An arginine sits on one helix of our target, a bacterial HTH marR-type domain-containing protein, offering a positive charge, hydrogen bond donors and a long flank to pack against. Here we change a nanobody aimed at this site, one substitution at a time. All structures and binding outcomes are computed predictions, not measurements.

Target: MGWGAVLRGHLDTQLRNIGLTTPQYSVLAGLEFSAGLSSAELARRAFVTPQTMQSIIATLERDGLIRRTAHPVHGRVLTTELTPDGRSALRAAHEIVAEAETLTRNAVAPNDPEIIYAALLRIAEAMR

Starting nanobody: DVQLVESGGGLVQAGGSLRLSCAASGFTFSSYAMYWGRQAPGKGREWVSGILEVTGRKYYADSVKGRFTISRDNAKNTLYLQMNNLKPEDTALYYCARNRDDPPYGFYWGQGTQVTVSS

This is the structural model for those sequences.
Amino acid sequence: MGWGAVLRGHLDTQLRNIGLTTPQYSVLAGLEFSAGLSSAELARRAFVTPQTMQSIIATLERDGLIRRTAHPVHGRVLTTELTPDGRSALRAAHEIVAEAETLTRNAVAPNDPEIIYAALLRIAEAMR
Amino acid sequence: DVQLVESGGGLVQAGGSLRLSCAASGFTFSSYAMYWGRQAPGKGREWVSGILEVTGRKYYADSVKGRFTISRDNAKNTLYLQMNNLKPEDTALYYCARNRDDPPYGFYWGQGTQVTVSS
Repeated sequence: MGWGAVLRGHLDTQLRNIGLTTPQYSVLAGLEFSAGLSSAELARRAFVTPQTMQSIIATLERDGLIRRTAHPVHGRVLTTELTPDGRSALRAAHEIVAEAETLTRNAVAPNDPEIIYAALLRIAEAMR
Repeated sequence: DVQLVESGGGLVQAGGSLRLSCAASGFTFSSYAMYWGRQAPGKGREWVSGILEVTGRKYYADSVKGRFTISRDNAKNTLYLQMNNLKPEDTALYYCARNRDDPPYGFYWGQGTQVTVSS
């Protein structure tokens, strides 16, 4: 099992305990600092098709974590914003991610985790 | 000052039930998502359940789904966790939590109430 798969599995498990998938977390996190993004803008940031992003957004909206409203300039385009429930879920998710970061930092100490991560990325690129 | 005080823990036989309470003060209770977490001896803290402030949507860790029920009474500023069919692996210190509003973000955690499940 690859190292990336183990880390993703840990985060997936922890996020599910607060009712989120990792893709859902990524969308909520993107909206924290860029309120009002369209689904197309979110899809571009996440490197997925608009259809894939629409499915994620539909689930989040059904769960009450985001809302979509008409774009103030492009009236046929919907913009996406966090609801209060969405902000609450995101903050719990941020804590989970911060705890995982702390665990990773402690596991590699005294080495710098940024250096370890950069090395792993170079190895992955070399194997493409 | 935000205060969260848990109660209702104790010693119980496997298969038994307990109801935990969290009395909240120092903030507008109904405006916040509330959560339960737990920490078993020698392990990290884990999230157990949460309830959102607007929709009231509830979330449960897979390990407790179907056995635990979170609820809140906004008139009494109290969060609850009904725990049924308890197992020895549920033994832990149980905490309630509320999001912090401002950086540095994180949570206010209560002091915890001990739940011990004997086999």

Numbering is sequential along each chain, with no antibody scheme. The arginine is target Arg91, which faces the binder's CDR3 loop, while CDR2 meets target Asp85.

## Ala33Gln

Problem: In CDR1, binder Ala33 only grazes target Ser88. What does the longer, polar side chain of Ala33Gln do?

Solution: Predicted affinity decreases sharply, and no reliable binding pose emerges. There may be too little room for glutamine.

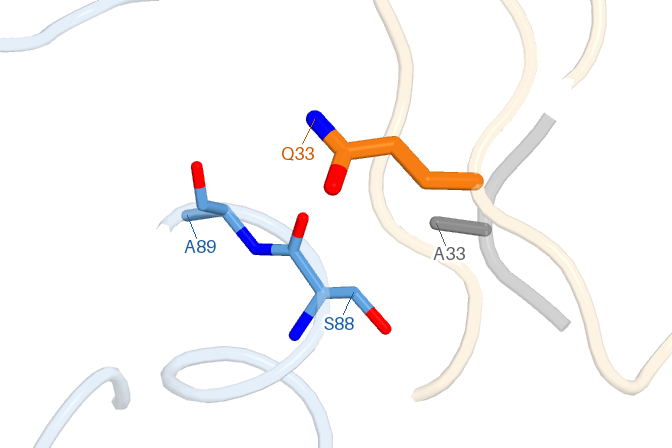
Ala33Gln beside target Ser88 and Ala89, with the old side chain gray, the new one orange and target residues blue. Throughout, dashed lines are the polar contacts of just the one model drawn; the text counts only contacts that most of the models share.

## Thr55Ile

Problem: In CDR2, binder Thr55 hydrogen bonds to target Asp85 through both backbone and side chain. How does Thr55Ile fare?

Solution: It is a far poorer predicted binder, with no dependable placement. Isoleucine keeps the branched shape but lacks the hydroxyl, which probably helps satisfy the target's carboxylate.

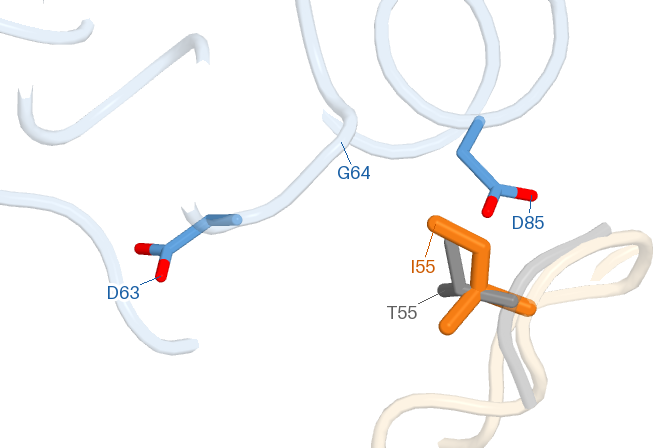
Thr55Ile with target Asp63, Gly64 and Asp85.

## Pro104Glu

Problem: Binder Pro104, in CDR3, has no lasting target contact. Does Pro104Glu matter?

Solution: Predicted affinity increases, and this design becomes the running best. Glu104 makes a backbone hydrogen bond to target Arg91, which also gains a salt bridge from binder Asp102. Removing proline may let the loop settle around the arginine.

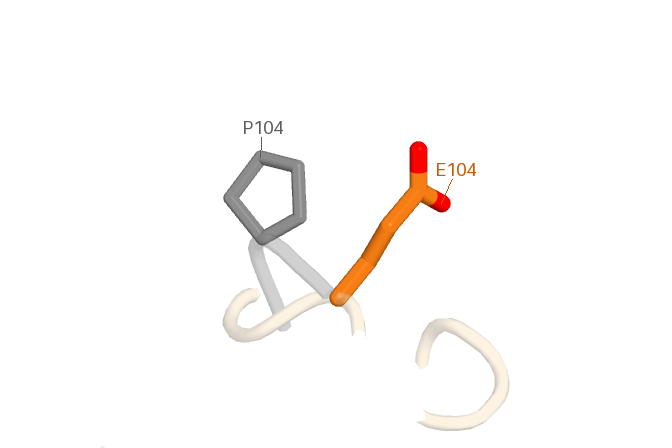
Pro104Glu, with no target residue near enough to draw.

## Tyr35Ile

Problem: In CDR1, binder Tyr35 hydrogen bonds to the backbone of target Ser88 and rests against target Ala92. What follows from Tyr35Ile?

Solution: The substitution is predicted to destabilize the complex greatly, leaving the pose uncertain. Isoleucine probably cannot replace the ring's reach and packing surface.

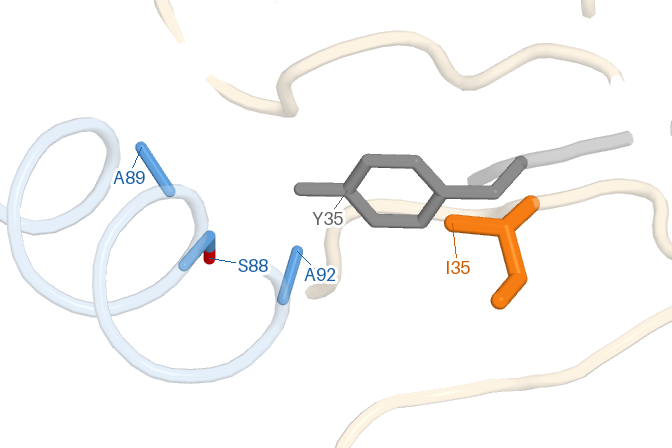
Tyr35Ile with target Ser88, Ala89 and Ala92.

## Pro103Gly

Problem: Binder Pro103, in CDR3, makes no consistent target contact. What does the flexibility of Pro103Gly bring?

Solution: Predicted affinity is essentially unchanged, so proline stays. Glycine only brushes target Arg91, apparently adding little.

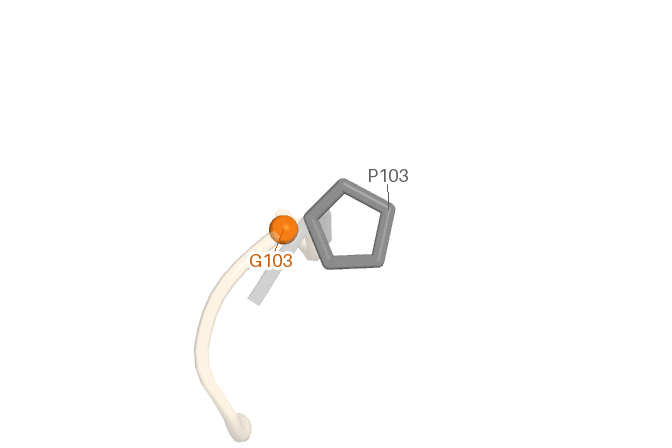
Pro103Gly, with no target residue close enough to show.

## Leu52Asn

Problem: In CDR2, binder Leu52 lies against target Asp85. How does the polar substitution Leu52Asn compare?

Solution: It is far inferior by the score and yields no trustworthy pose. Even beside a charged residue, leucine's nonpolar packing seems to count for more than a possible hydrogen bond.

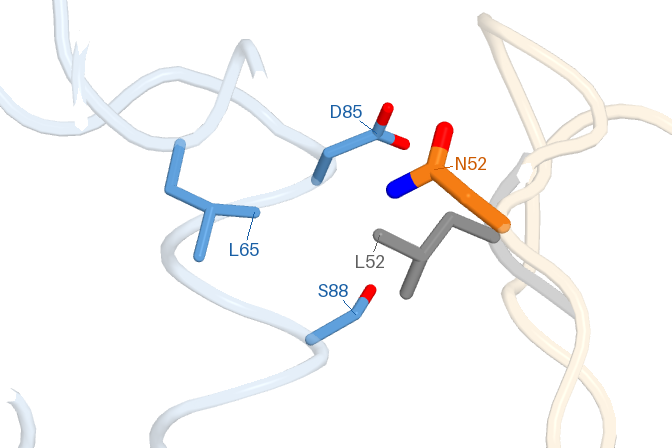
Leu52Asn overlaid on the earlier design's pose, with target Leu65, Asp85 and Ser88.

## Phe29Ile

Problem: Binder Phe29, in CDR1, has no persistent contact with the target. What happens with Phe29Ile?

Solution: This is a better predicted binder and the new running best. Ile29 makes no steady contact either, but in the binder's framework Arg45 gains salt bridges to target Glu95 and Glu99, and Trp47 meets target Ala92. The effect looks indirect, perhaps arising from altered packing within the nanobody.

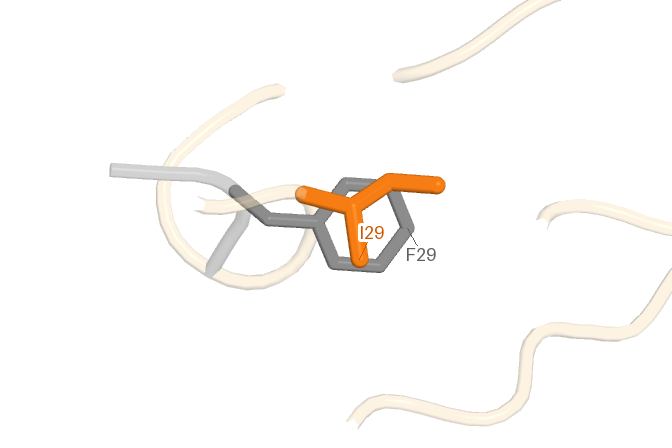
Phe29Ile, with no target residue within drawing range.

## Glu53Lys

Problem: In CDR2, binder Glu53 hydrogen bonds to target Ser88 and makes a backbone hydrogen bond to target Asp85, whose negative charge lies near its own. What does reversing the charge with Glu53Lys do?

Solution: Predicted affinity decreases steeply, with no convincing pose. Glutamate's bond to Ser88 may be worth more than relief from repulsion.

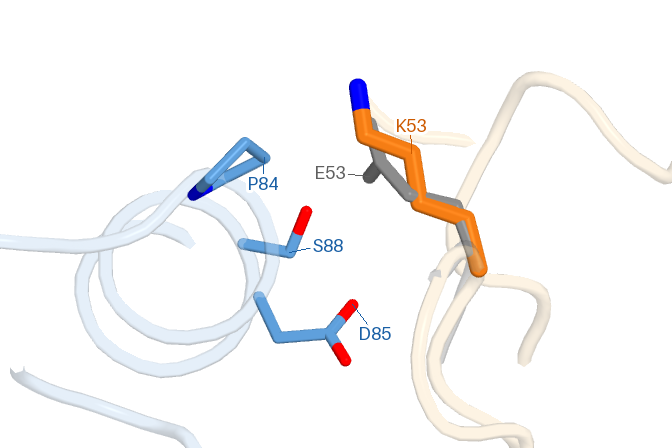
Glu53Lys with target Pro84, Asp85 and Ser88.

## Gly106Tyr

Problem: Binder Gly106, in CDR3, lightly touches target Glu95. How does adding a ring with Gly106Tyr play out?

Solution: The designs are about level by the score, and glycine stays. Tyrosine finds no steady partner. Binder Trp47 gains a backbone hydrogen bond to target Gln14, and binder Asn99 adds contacts with target Ser88. These gains may be offset as binder Arg45 loses its bridge to target Glu95, and binder Asp102 and Glu104 lose their bonds to target Arg91.

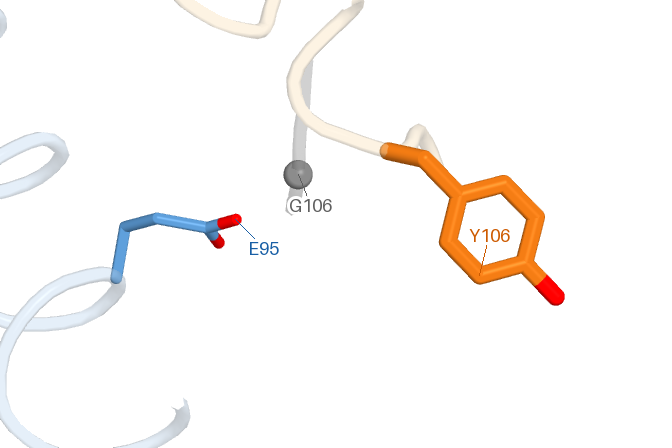
Gly106Tyr with target Glu95.

## Asn99Gln

Problem: In CDR3, binder Asn99 hydrogen bonds to target Ser88 and leans on target Arg91. What comes of one extra methylene in Asn99Gln?

Solution: It is predicted to stabilize the complex and is carried forward. Gln99 still packs against Arg91, now joined by binder Pro103 and a backbone hydrogen bond from binder Gly106. Binder Trp47 gains a backbone hydrogen bond to target Gln14.

The Ser88 bond goes, as do the bonds from binder Asp102 and Glu104 to Arg91 and from binder Arg45 to target Glu95. The loop seems to trade one hold on the arginine for a more favorable one.

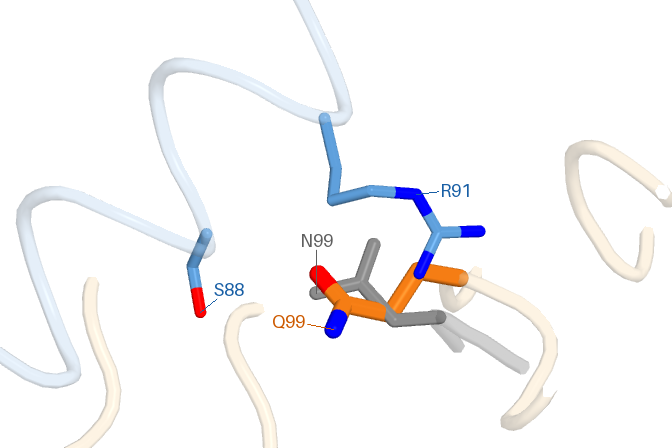
Asn99Gln with target Ser88 and Arg91.

## Asp101Glu

Problem: Binder Asp101, in CDR3, scarcely reaches target Arg91. What does the same lengthening do in Asp101Glu?

Solution: The design is a much poorer predicted binder. Glu101 still only skims Arg91, whose contacts shift from binder Pro103 and Gly106 back to Asp102 and Glu104. Binder Trp47 also stops packing against target Glu99. These changes do not readily explain so large a drop.

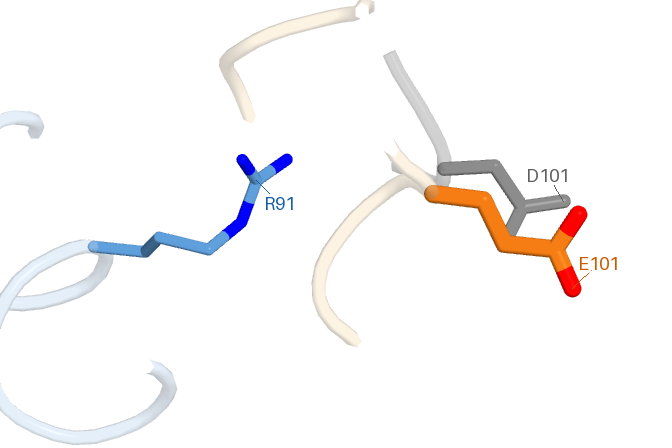
Asp101Glu with target Arg91.

## Phe107Val

Problem: In CDR3, binder Phe107 spans target Arg91, Ala92 and Glu95. How does a smaller hydrophobic group, Phe107Val, perform?

Solution: Predicted affinity decreases. Valine reaches only Glu95, and binder Gln99, Pro103 and Gly106 lose their hold on Arg91, although binder Asp102 regains its salt bridge. The broad ring probably both covers the helix and supports the loop.

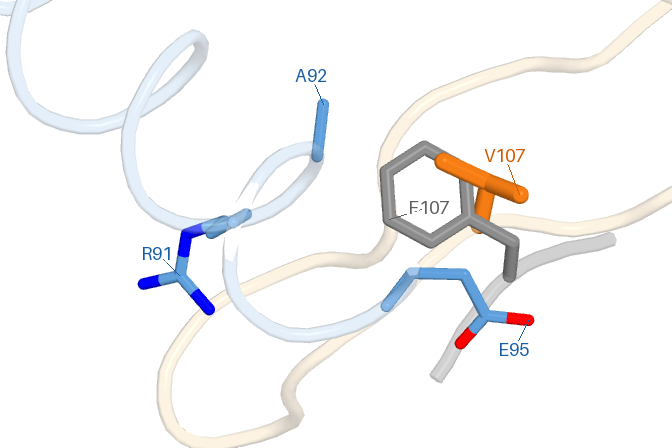
Phe107Val with target Arg91, Ala92 and Glu95.

## Phe107Asp

Problem: Binder Phe107 touches both positive Arg91 and negative Glu95 on the target, along with Ala92. What about introducing a charge with Phe107Asp?

Solution: This is predicted to destabilize the complex severely, and no clear pose remains. Like valine, aspartate lacks the ring, and it may also repel Glu95.

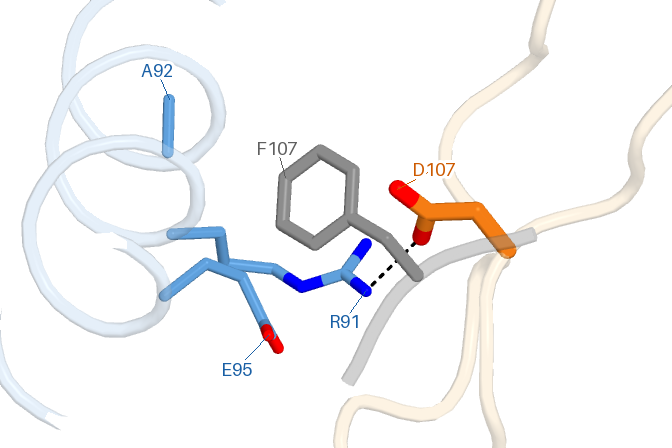
Phe107Asp with target Arg91, Ala92 and Glu95.

## Gly106Leu

Problem: Binder Gly106 now makes a backbone hydrogen bond to target Arg91. Where does Gly106Leu lead?

Solution: The design is far inferior by the score. The bond disappears, leucine merely grazes target Glu95, and binder Pro103 leaves Arg91, though binder Tyr105 meets target His94. Bulk alone is an unlikely cause, since tyrosine is tolerated before Asn99Gln. The newer loop arrangement may depend on glycine.

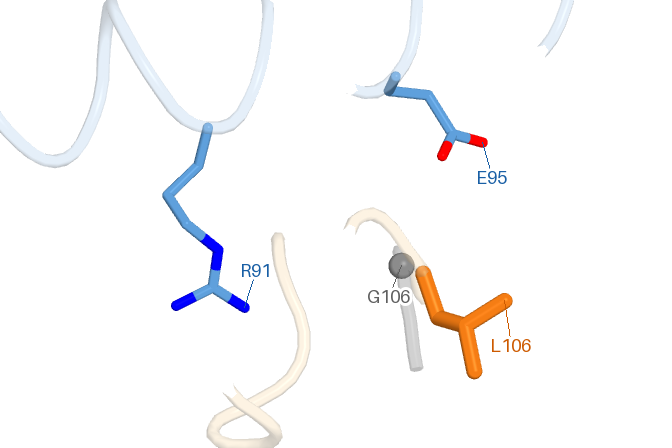
Gly106Leu with target Arg91 and Glu95.

## Arg100Lys

Problem: In CDR3, binder Arg100 forms a backbone hydrogen bond to target Arg91. Does Arg100Lys make a difference?

Solution: Predicted affinity holds about steady, and the running best stands. Lysine keeps the bond, plausibly because it needs only the backbone. Contacts with Arg91 again shift from binder Pro103 and Gly106 to Asp102 and Glu104, so that shift need not be costly.

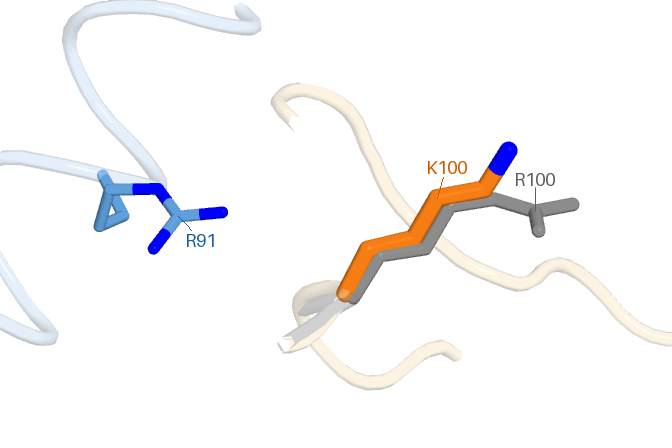
Arg100Lys with target Arg91.

## Val54Glu

Problem: In CDR2, binder Val54 sits against target Pro84 and Asp85, with a backbone hydrogen bond to the latter. What is the effect of Val54Glu?

Solution: It is a comparable predicted binder, and valine stays. Glutamate loses the packing against Asp85 and brings a like charge near it, but keeps the backbone bond and the Pro84 contact, which may be enough.

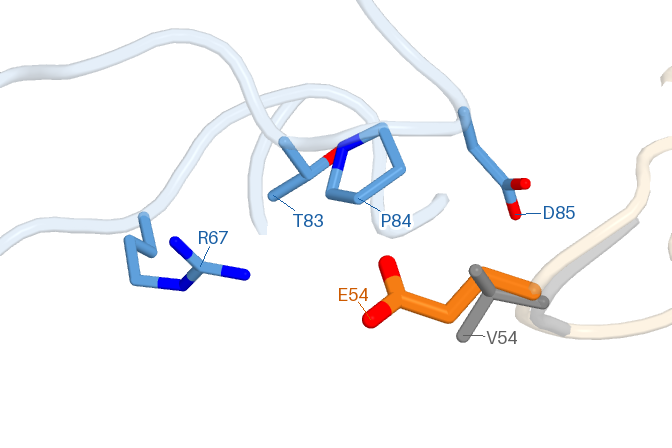
Val54Glu with target Arg67, Thr83, Pro84 and Asp85.

## What this target wants

The best design overall combines Phe29Ile, Asn99Gln and Pro104Glu. It is a far better predicted binder than the start, with moderate confidence in its modelled interface.

Final nanobody: DVQLVESGGGLVQAGGSLRLSCAASGFTISSYAMYWGRQAPGKGREWVSGILEVTGRKYYADSVKGRFTISRDNAKNTLYLQMNNLKPEDTALYYCARQRDDPEYGFYWGQGTQVTVSS

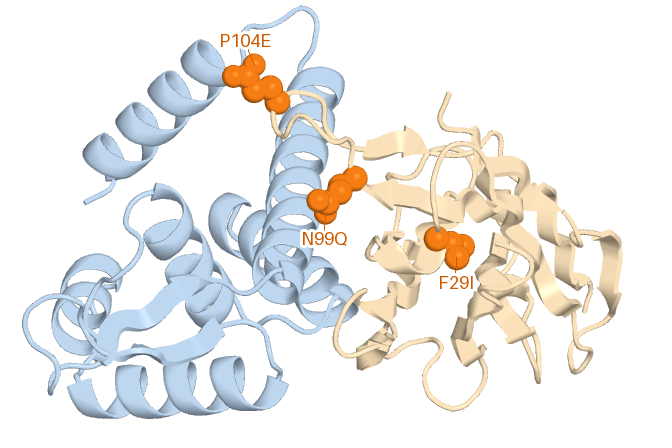
The whole final complex, with the target pale blue, the binder pale orange and side chains that differ from the start as orange spheres.

The predictions favor a CDR3 that surrounds target Arg91, with packing from binder Gln99, Pro103 and aromatic Phe107, and backbone hydrogen bonds from Arg100 and Gly106. Around target Asp85 and Ser88, they favor nonpolar Leu52, hydrogen bonding Glu53 and the hydroxyl of Thr55 in the binder, with more freedom at position 54.

The rings of binder Tyr35 and Trp47 cover target Ile18 and Ala92, while binder Arg45 and Arg57 pair with target Glu99 and Asp63, respectively. Of those four binder positions, only 35 is tested. Binder Ile29 and Glu104 appear to help indirectly.

The predictions disfavor glutamine at binder position 33, lysine at 53, glutamate at 101, leucine at 106, and loss of the ring at 35 or 107. Near this target's charged residues, they favor keeping close packing and hydrogen bonds over simply supplying an opposite charge.